The target is a phage XkdN-like protein, or possibly one domain of it. Its binding site spans several helices, an adjoining loop and a pair of strands.

Target sequence: MSEYSALDPVREQEILDGLFETVSNLPEETVFIGRLGLRVTLRGLTSSKVDAIRERCTVRKTTKGQVTEKIDSELFNAALIKEATSMLEVVKKANNGEDQSGKAQSVKLSGWDDSRLTSRLKLSGGEEAIRRLLLAGELDAVGDKVLEISGFGVDIEDVKN

Starting 63-residue minibinder: MSLRQLEYLFRRMKRKAREGKMDEYAKRYVEDIDSSLDGKDYTKEQIKEILEEAYERNKEYLK

The two are predicted to dock like this:
């Protein structure tokens, strides 16, 4: 049985408030896709959200009573990226052959399904936009970032008394 | 280890292989596993066993 000191109620509330504040504020990171000039801000996903995405991207086949499964990895990465994206910007510089003032300009999109993006590419939604715009390596890399900031690969250390 | 975590670790192995951060034999092993998972039908448990072995063999590349 572990030994754990009782805390006074005020200190207990402060510790618990810290926990719930952390749970409410999922980590964010911004990545830049230089080929496209895209700046993508990603927010970590909960375990239940990742599991739901994985489930809908898994194809199952039953042959002679045995169930096999295969995940559609391109769809999985696109769905992760779409769900995790909290801000999407196109970064371009004003350039008419004149000296720049040193300022870059950006256009903020409402998301991967922004009509300025989907209408021009003749796409039905944000997951298609992601799959059309990103190269296979970029799709993998950004999907990996989503999983990383969602806590995949974190080692749980043993607690010592 | 969960299948979810094993899948993530395998994605990292593939990345290291593509970046040239594995010796040639380890890279080939990872590429063969990836090709097999794409080309054959496996149960969830078979996938987990394959990825567990891949992790144990290559875990020093993931540090």
């Amino acid at each position: 049985m572990s030994e754990y000191s009782a805390l006074d109620p005020v200190r207990e509330q402060e510790i618990l408030d810290g926990l719930f504040e952390t749970v409410s504020n999922l980590p964010e990171e911004t990545v830049f896709i230089g080929r496209l000039g895209l700046r993508v801000t990603l927010r970590g996903l909960t375990s239940s959200k990742v599991d739901a995405i994985r489930e809908r991207c898994t194809v199952r086949k039953t042959t002679k009573g045995q169930v096999t499964e295969k995940i559609d990895s391109e769809l999985f990465n696109a769905a992760l990226i779409k769900e995790a994206t909290s801000m999407l910007e196109v970064v371009k510089k004003a350039n008419n052959g004149e000296d720049q003032s040193g300022k870059a300009q950006s256009v903020k999109l409402s998301g991967w399904d922004d009509s300025r993006l989907t209408s021009r590419l003749k796409l039905s939604g944000g997951e298609e936009a992601i799959r059309r715009l990103l190269l296979a390596g970029e799709l993998d890399a950004v999907g990996d970032k989503v999983l990383e900031i969602s806590g995949f690969g974190v080692d749980i250390e043993d607690v010592k008394n | 280890m969960s299948l979810r975590q094993l899948e993530y670790l395998f994605r990292r192995m593939k990345r290291k292989a593509r970046e040239g951060k594995m010796d040639e034999y380890a890279k080939r092993y990872v590429e063969d596993i990836d090709s097999s998972l794409d080309g054959k039908d496996y149960t969830k448990e078979q996938i987990k066993e394959i990825l567990e072995e891949a992790y144990e063999r290559n875990k020093e590349y993931l540090k």

All structures and binding changes here are computational predictions rather than observations. Each candidate alters the working design, the best so far. Changed residues are the binder's, and the partners they touch are the target's.

How do the loop changes Lys40Gln and Thr43Asp fare? Lys40 grazes Lys70, and Thr43 rests against Gln66.

Prediction: A large loss, with no reliable pose to explain it. Both changes make the loop more negative, but neither can be singled out.

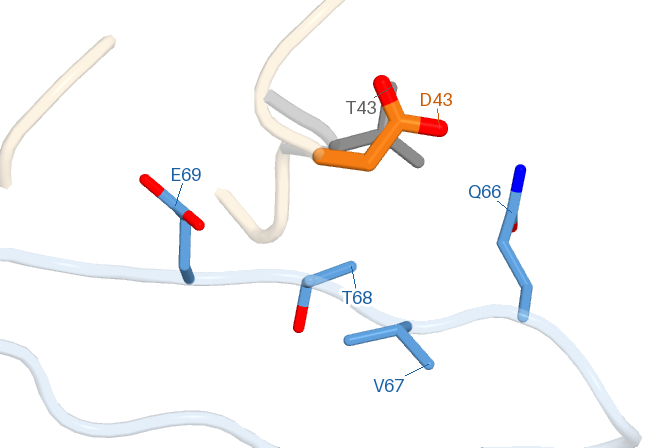
Thr43Asp, overlaid on the earlier pose near target Gln66 and Glu69, with the old side chain gray, the new orange and target residues blue. In every panel, a dashed line is a polar contact in that particular model; some don't hold up in repeat predictions, and the text doesn't count them.

What follows from Tyr8Arg, Arg11Phe and Tyr42Phe? In helix 1, Tyr8 lies against Leu147, Phe152 and Gly153, while Arg11 bonds to Asn77 and Asp144. Loop residue Tyr42 pairs backbones with Glu69.

Prediction: Binding is predicted to diminish sharply, and the pose is uncertain. Putting charge against hydrophobic residues and a ring beside an acid plausibly mismatches both spots.

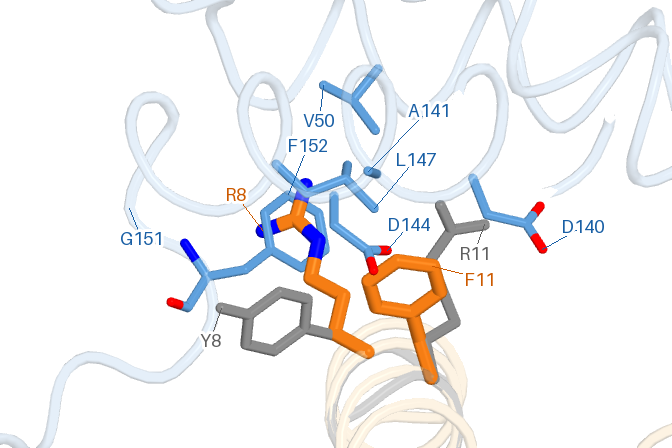
Arg11Phe and Tyr8Arg, overlaid on the earlier pose near target Asp144, Leu147 and Phe152.

What about Tyr8Phe with Tyr42Arg, altering the same packing ring and backbone partner?

Prediction: The candidate ranks worse. Phe8 keeps Leu147 and Phe152 but loses Gly153, so the hydroxyl may matter. Arg42 preserves the backbone bond, yet binder Asp38 and Asp41 lose their bonds to Lys70.

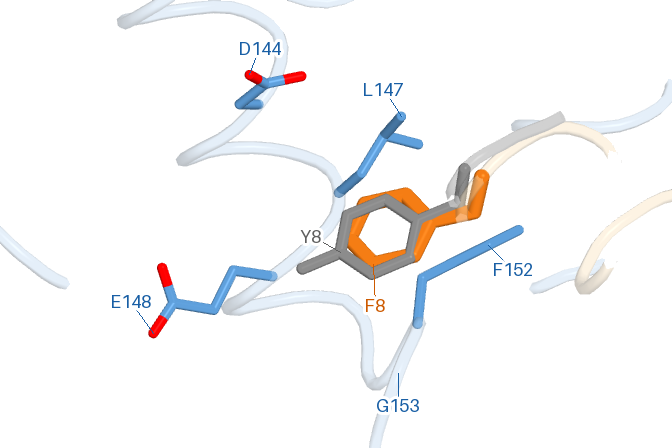
Tyr8Phe beside target Leu147, Phe152 and Gly153.

Do Gln5Glu in helix 1 and Gly39Asp in helix 2 matter? Neither old residue steadily touches the target.

Prediction: A gain, and both are carried forward. Glu5 still has no steady partner and Asp39 only brushes Lys70, so the contacts leave this unexplained.

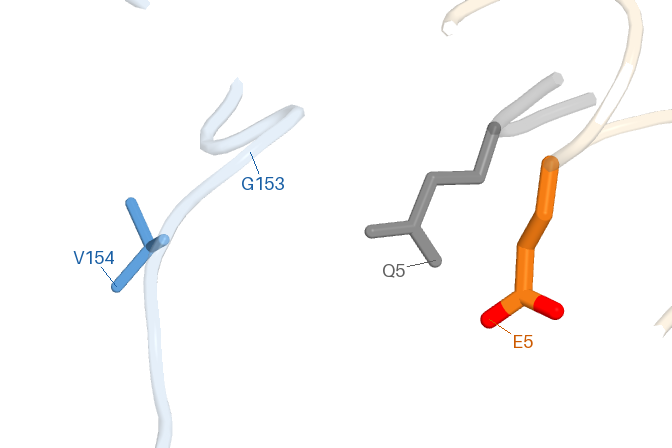
Gln5Glu near target Gly153 and Val154.

What do Arg11Lys and Asp41Ser do? Arg11 engages Asn77, Asp144, Leu147 and the Asp140 backbone. Loop residue Asp41 forms salt bridges with Lys61 and Lys70.

Prediction: This candidate is predicted to bind more weakly. Lys11 pairs with both acids but loses Leu147 and the backbone bond, perhaps because it lacks arginine's broad, flat tip. Ser41 touches Thr68 but forms no salt bridges.

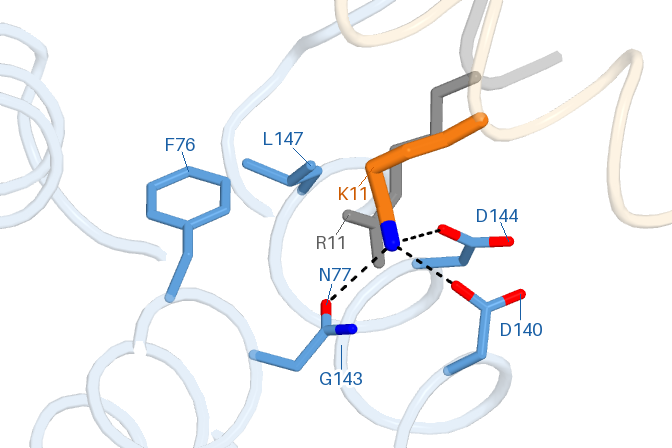
Arg11Lys among target Asn77, Asp140, Asp144 and Leu147.

How do Arg4Asp, Arg11Asn and Asp41Phe combine? Arg4, in helix 1, bonds to Ser47 and Asp51 and touches Phe152. Arg11 and Asp41 hold the salt bridges just described.

Prediction: A loss. Asp4 pairs with Arg54 but sits near the like-charged Asp51, and Phe41 spreads across the strands from Val59 to Lys70. The short, neutral Asn11 hardly reaches Asp144, making it a likely contributor.

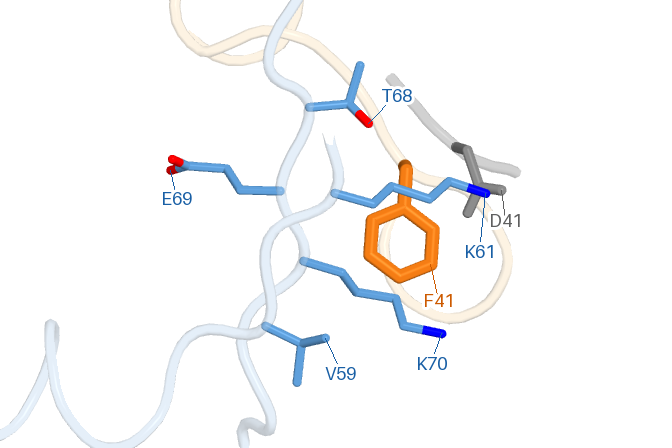
Asp41Phe against target Val59, Lys61, Thr68 and Lys70.

Where do Leu3Val, Tyr8Arg and Asp38Asn lead? Leu3, in helix 1, skims Arg54 and Glu69. Tyr8 packs and bonds to Phe152's backbone, and Asp38, in helix 2, makes a backbone hydrogen bond with Lys70.

Prediction: They rank worse. Asn38 keeps its bond, Val3 loses touch, and Arg8 retains only packing against Phe152. Other helix 1 contacts fade too, suggesting the ring helps seat that helix.

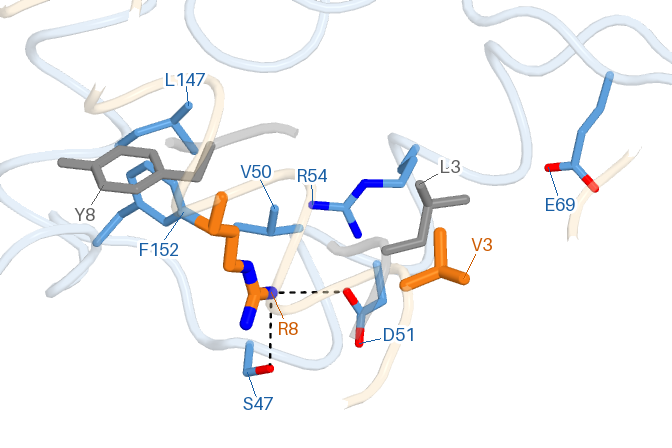
Tyr8Arg and Leu3Val near target Arg54, Leu147 and Phe152.

What comes of Arg18Asn and Ile47Arg? Arg18, in helix 1, pairs with Asp140, while Ile47, in helix 3, leans on Glu69.

Prediction: The pair is predicted to diminish binding. Asn18 loses its partner, and Arg47 pairs with Glu69 but approaches the positive Arg54. Lost attraction and added repulsion could both contribute.

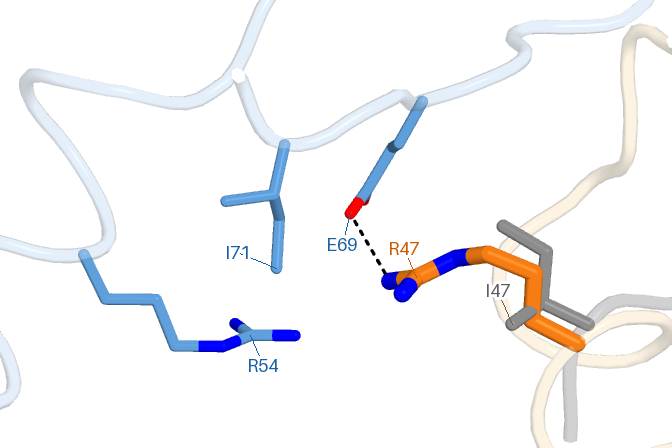
Ile47Arg between target Arg54 and Glu69.

How does Arg4Asp fare alongside Asp39Glu? Arg4 holds Ser47, Asp51 and Phe152, whereas Asp39 just grazes Lys70.

Prediction: The candidate is predicted to bind more tightly and becomes the working design. Asp4 pairs with Arg54 despite nearby Asp51, and Glu39 stays marginal. Binder Glu5 now reaches Phe152 and the Gly153 backbone, so helix 1 may sit better.

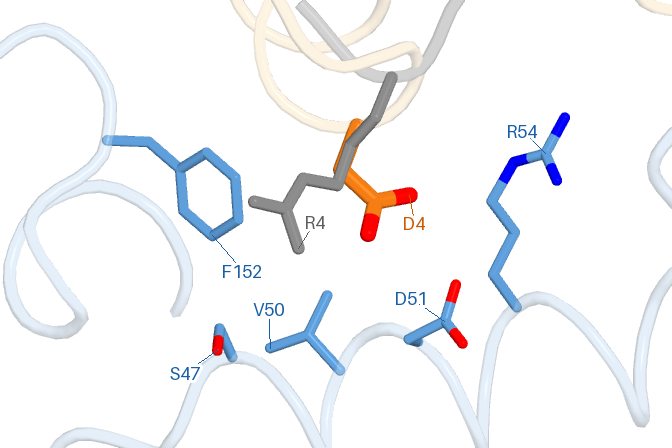
Arg4Asp near target Asp51, Arg54 and Phe152.

What happens with Met1Ser, Asp4Met and Glu52Met? Asp4 pairs with Arg54 beside Asp51. Met1, at the chain's start, and Glu52, in helix 3, have no steady partners.

Prediction: A gain, and all three are kept. Met4 nestles among Val50, Arg54, Phe76, Leu147 and Phe152, and binder Tyr8 adds contact with Glu148. Filling this largely hydrophobic pocket without charge repulsion is the likeliest reason, as Ser1 and Met52 stay clear of the target.

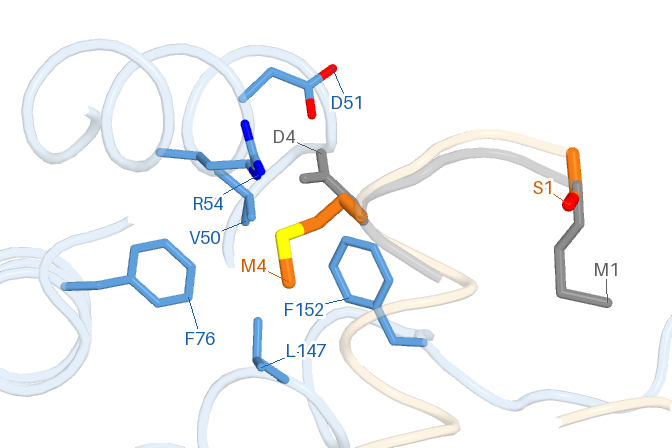
Asp4Met and Met1Ser, shown with target Val50, Phe76, Leu147 and Phe152.

What is the effect of Leu3Met, Glu39Asp and Ile47Leu? Leu3 rests on Arg54, while Glu39 and Ile47 lightly touch Lys70 and Glu69, respectively.

Prediction: Essentially no change, so the working design stands. Met3 loosens, Leu47 settles against Glu69 and Asp39 remains marginal. These edge positions seem to tolerate similar side chains.

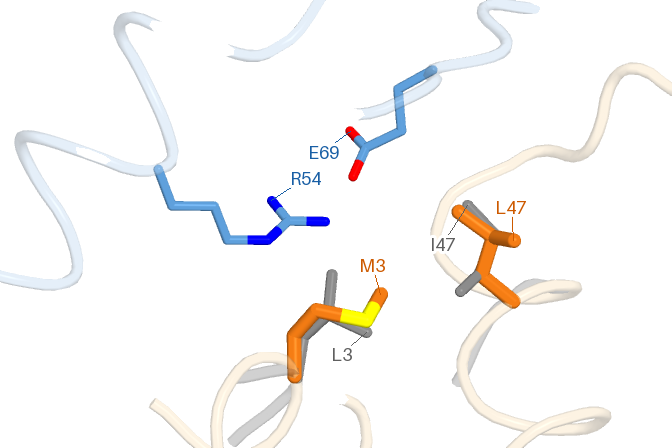
Leu3Met and Ile47Leu near target Arg54 and Glu69.

And Glu5Arg with Asp41Phe? Glu5 touches Phe152 and bonds to Gly153's backbone, and Asp41 bridges Lys61 and Lys70.

Prediction: The candidate ranks about level and is not adopted. Arg5 bonds to Asp155 and Phe152's backbone, while Phe41 trades salt bridges for broad strand packing. Binder Arg11 and Arg15 lose salt bridges to Asp140, so gains and losses may cancel.

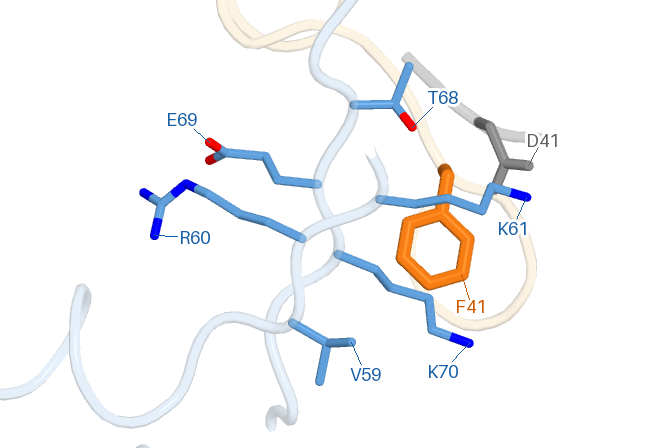
Asp41Phe over target Val59, Lys61, Thr68 and Lys70.

How do Glu7Lys and Leu37Asn play out? Glu7, in helix 1, forms a salt bridge with Arg54. Leu37, in helix 2, brushes Lys70.

Prediction: The candidate ranks far worse, with no dependable pose. Lys7 would presumably repel Arg54, though losing a leucine could also unsettle the binder's fold.

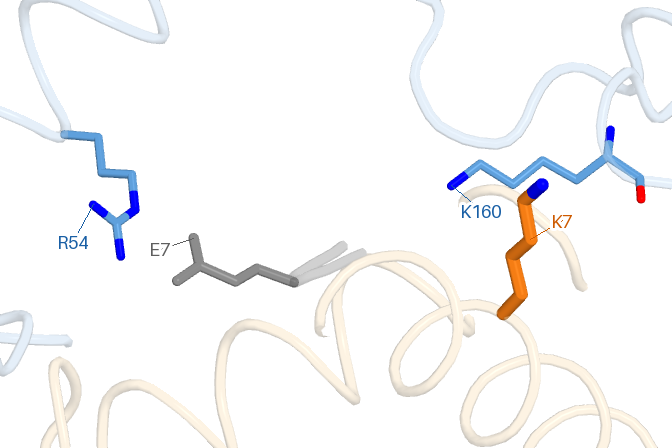
Glu7Lys, overlaid on the earlier pose with target Arg54 and Lys160.

What about Arg11Lys with Arg18Ala? Both arginines pair with Asp140, and Arg11 also holds Asn77, Asp144 and Leu147.

Prediction: A loss. Lys11 keeps its salt bridges but drops the hydrogen bonds to Asn77 and Asp140's backbone, and Ala18 reaches nothing. Positive charge alone may be insufficient at 11, though lysine is never tested by itself.

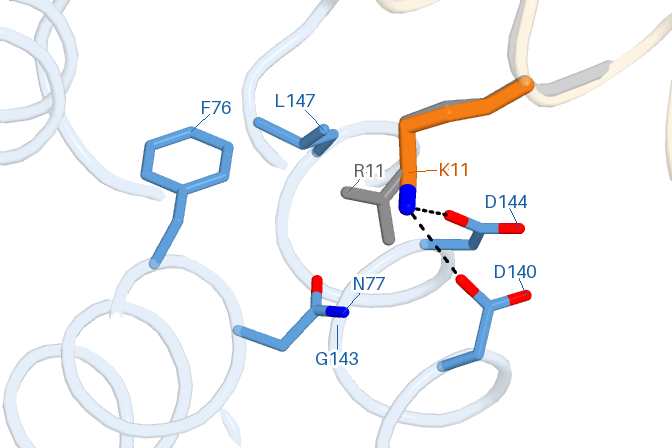
Arg11Lys near target Asn77, Asp140 and Asp144.

What results from Met4Asp and Gln46Glu? Met4 fills the hydrophobic pocket, and Gln46, in helix 3, has no steady partner.

Prediction: Binding is predicted to weaken. Asp4 regains the Arg54 salt bridge but crowds Asp51 and abandons Val50, Phe76 and Leu147. Glu46 makes no steady contact, which strengthens the case for methionine at 4.

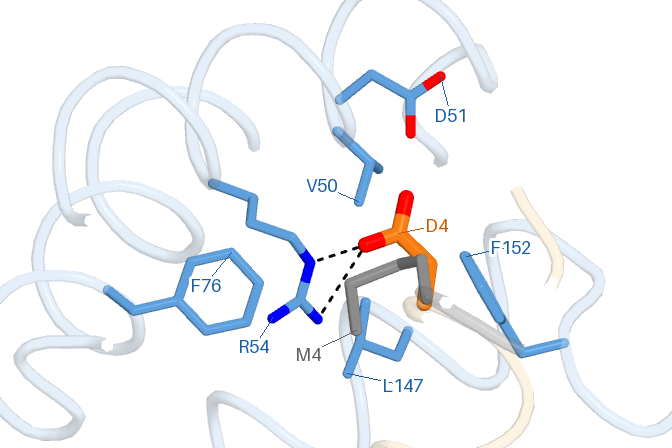
Met4Asp among target Val50, Asp51, Arg54 and Phe76.

How do Glu5Thr and Tyr8Lys compare? Both old residues contact Phe152 and Gly153, and Tyr8 also covers Leu147 and Glu148.

Prediction: A large loss. Thr5 scarcely reaches the loop, and Lys8 loses Gly153 despite gaining a salt bridge to Asp144. That ion pair apparently cannot make up for the weakened hold on the loop.

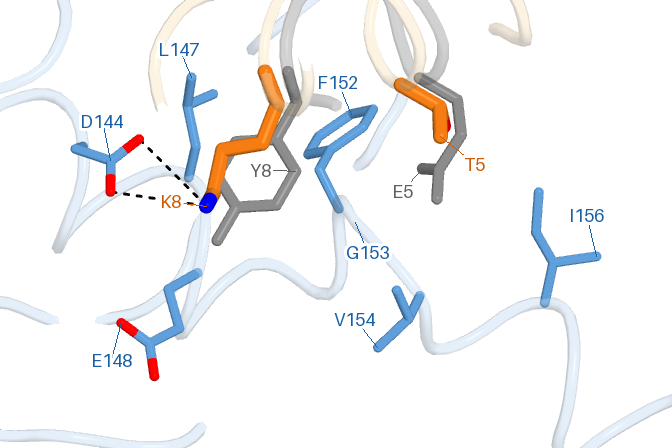
Tyr8Lys and Glu5Thr near target Asp144, Phe152 and Gly153.

What do Glu5Gln and Tyr25Glu bring? Glu5 holds Phe152 and Gly153's backbone, while Tyr25, in helix 2, has no steady partner.

Prediction: Little difference, and the working design stays. Gln5 reproduces the contacts and Glu25 adds none, suggesting that position 5 needs reach and hydrogen bonding more than charge.

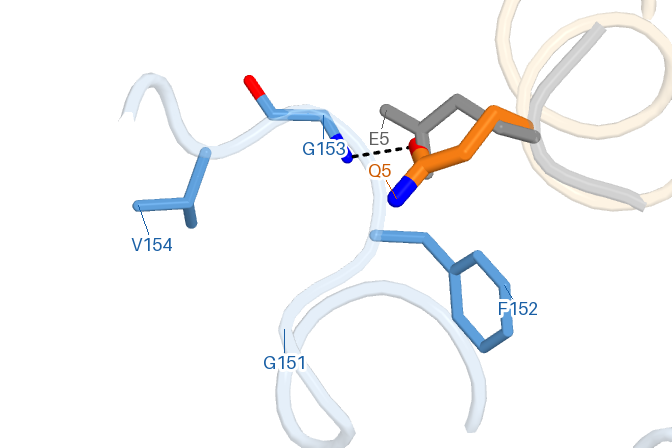
Glu5Gln beside target Phe152 and Gly153.

The overall best design carries Met1Ser, Arg4Met, Gln5Glu, Gly39Glu and Glu52Met. It ranks far better than the start, with a confidently predicted interface.

Final sequence: SSLMELEYLFRRMKRKAREGKMDEYAKRYVEDIDSSLDEKDYTKEQIKEILMEAYERNKEYLK

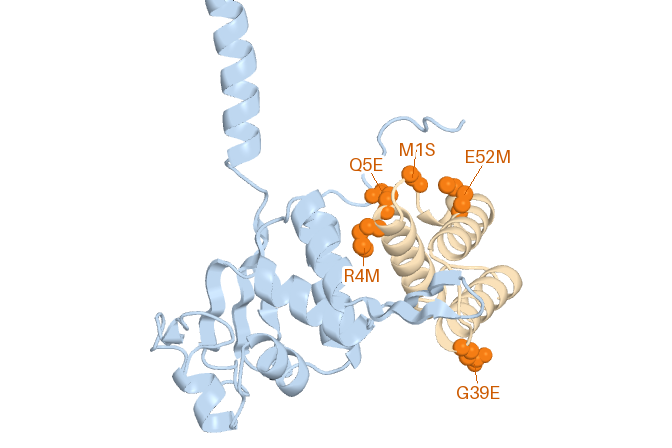
The final complex, with the target pale blue, the binder pale orange and side chains that differ from the start as orange spheres.

The predictions favor a binder whose first helix carries most of the interface. They prefer hydrophobic methionine at 4, in the target's Val50, Phe76, Leu147 and Phe152 pocket, tyrosine at 8 beside it, and a long polar residue at 5. Binder Glu7 meets target Arg54, while binder Arg11, Arg15 and Arg18 engage the target's acidic Asp140 and Asp144 patch. Binder residues 38 to 44 hold the target's strands, partly through backbone bonds, with aspartate or possibly phenylalanine at 41.

Since the changes come in groups, individual effects remain inferences. The predictions argue against positive charge at 7, 8 or 47, replacing the arginines at 11 and 18, and settling for a salt bridge at 4 where hydrophobic packing is available.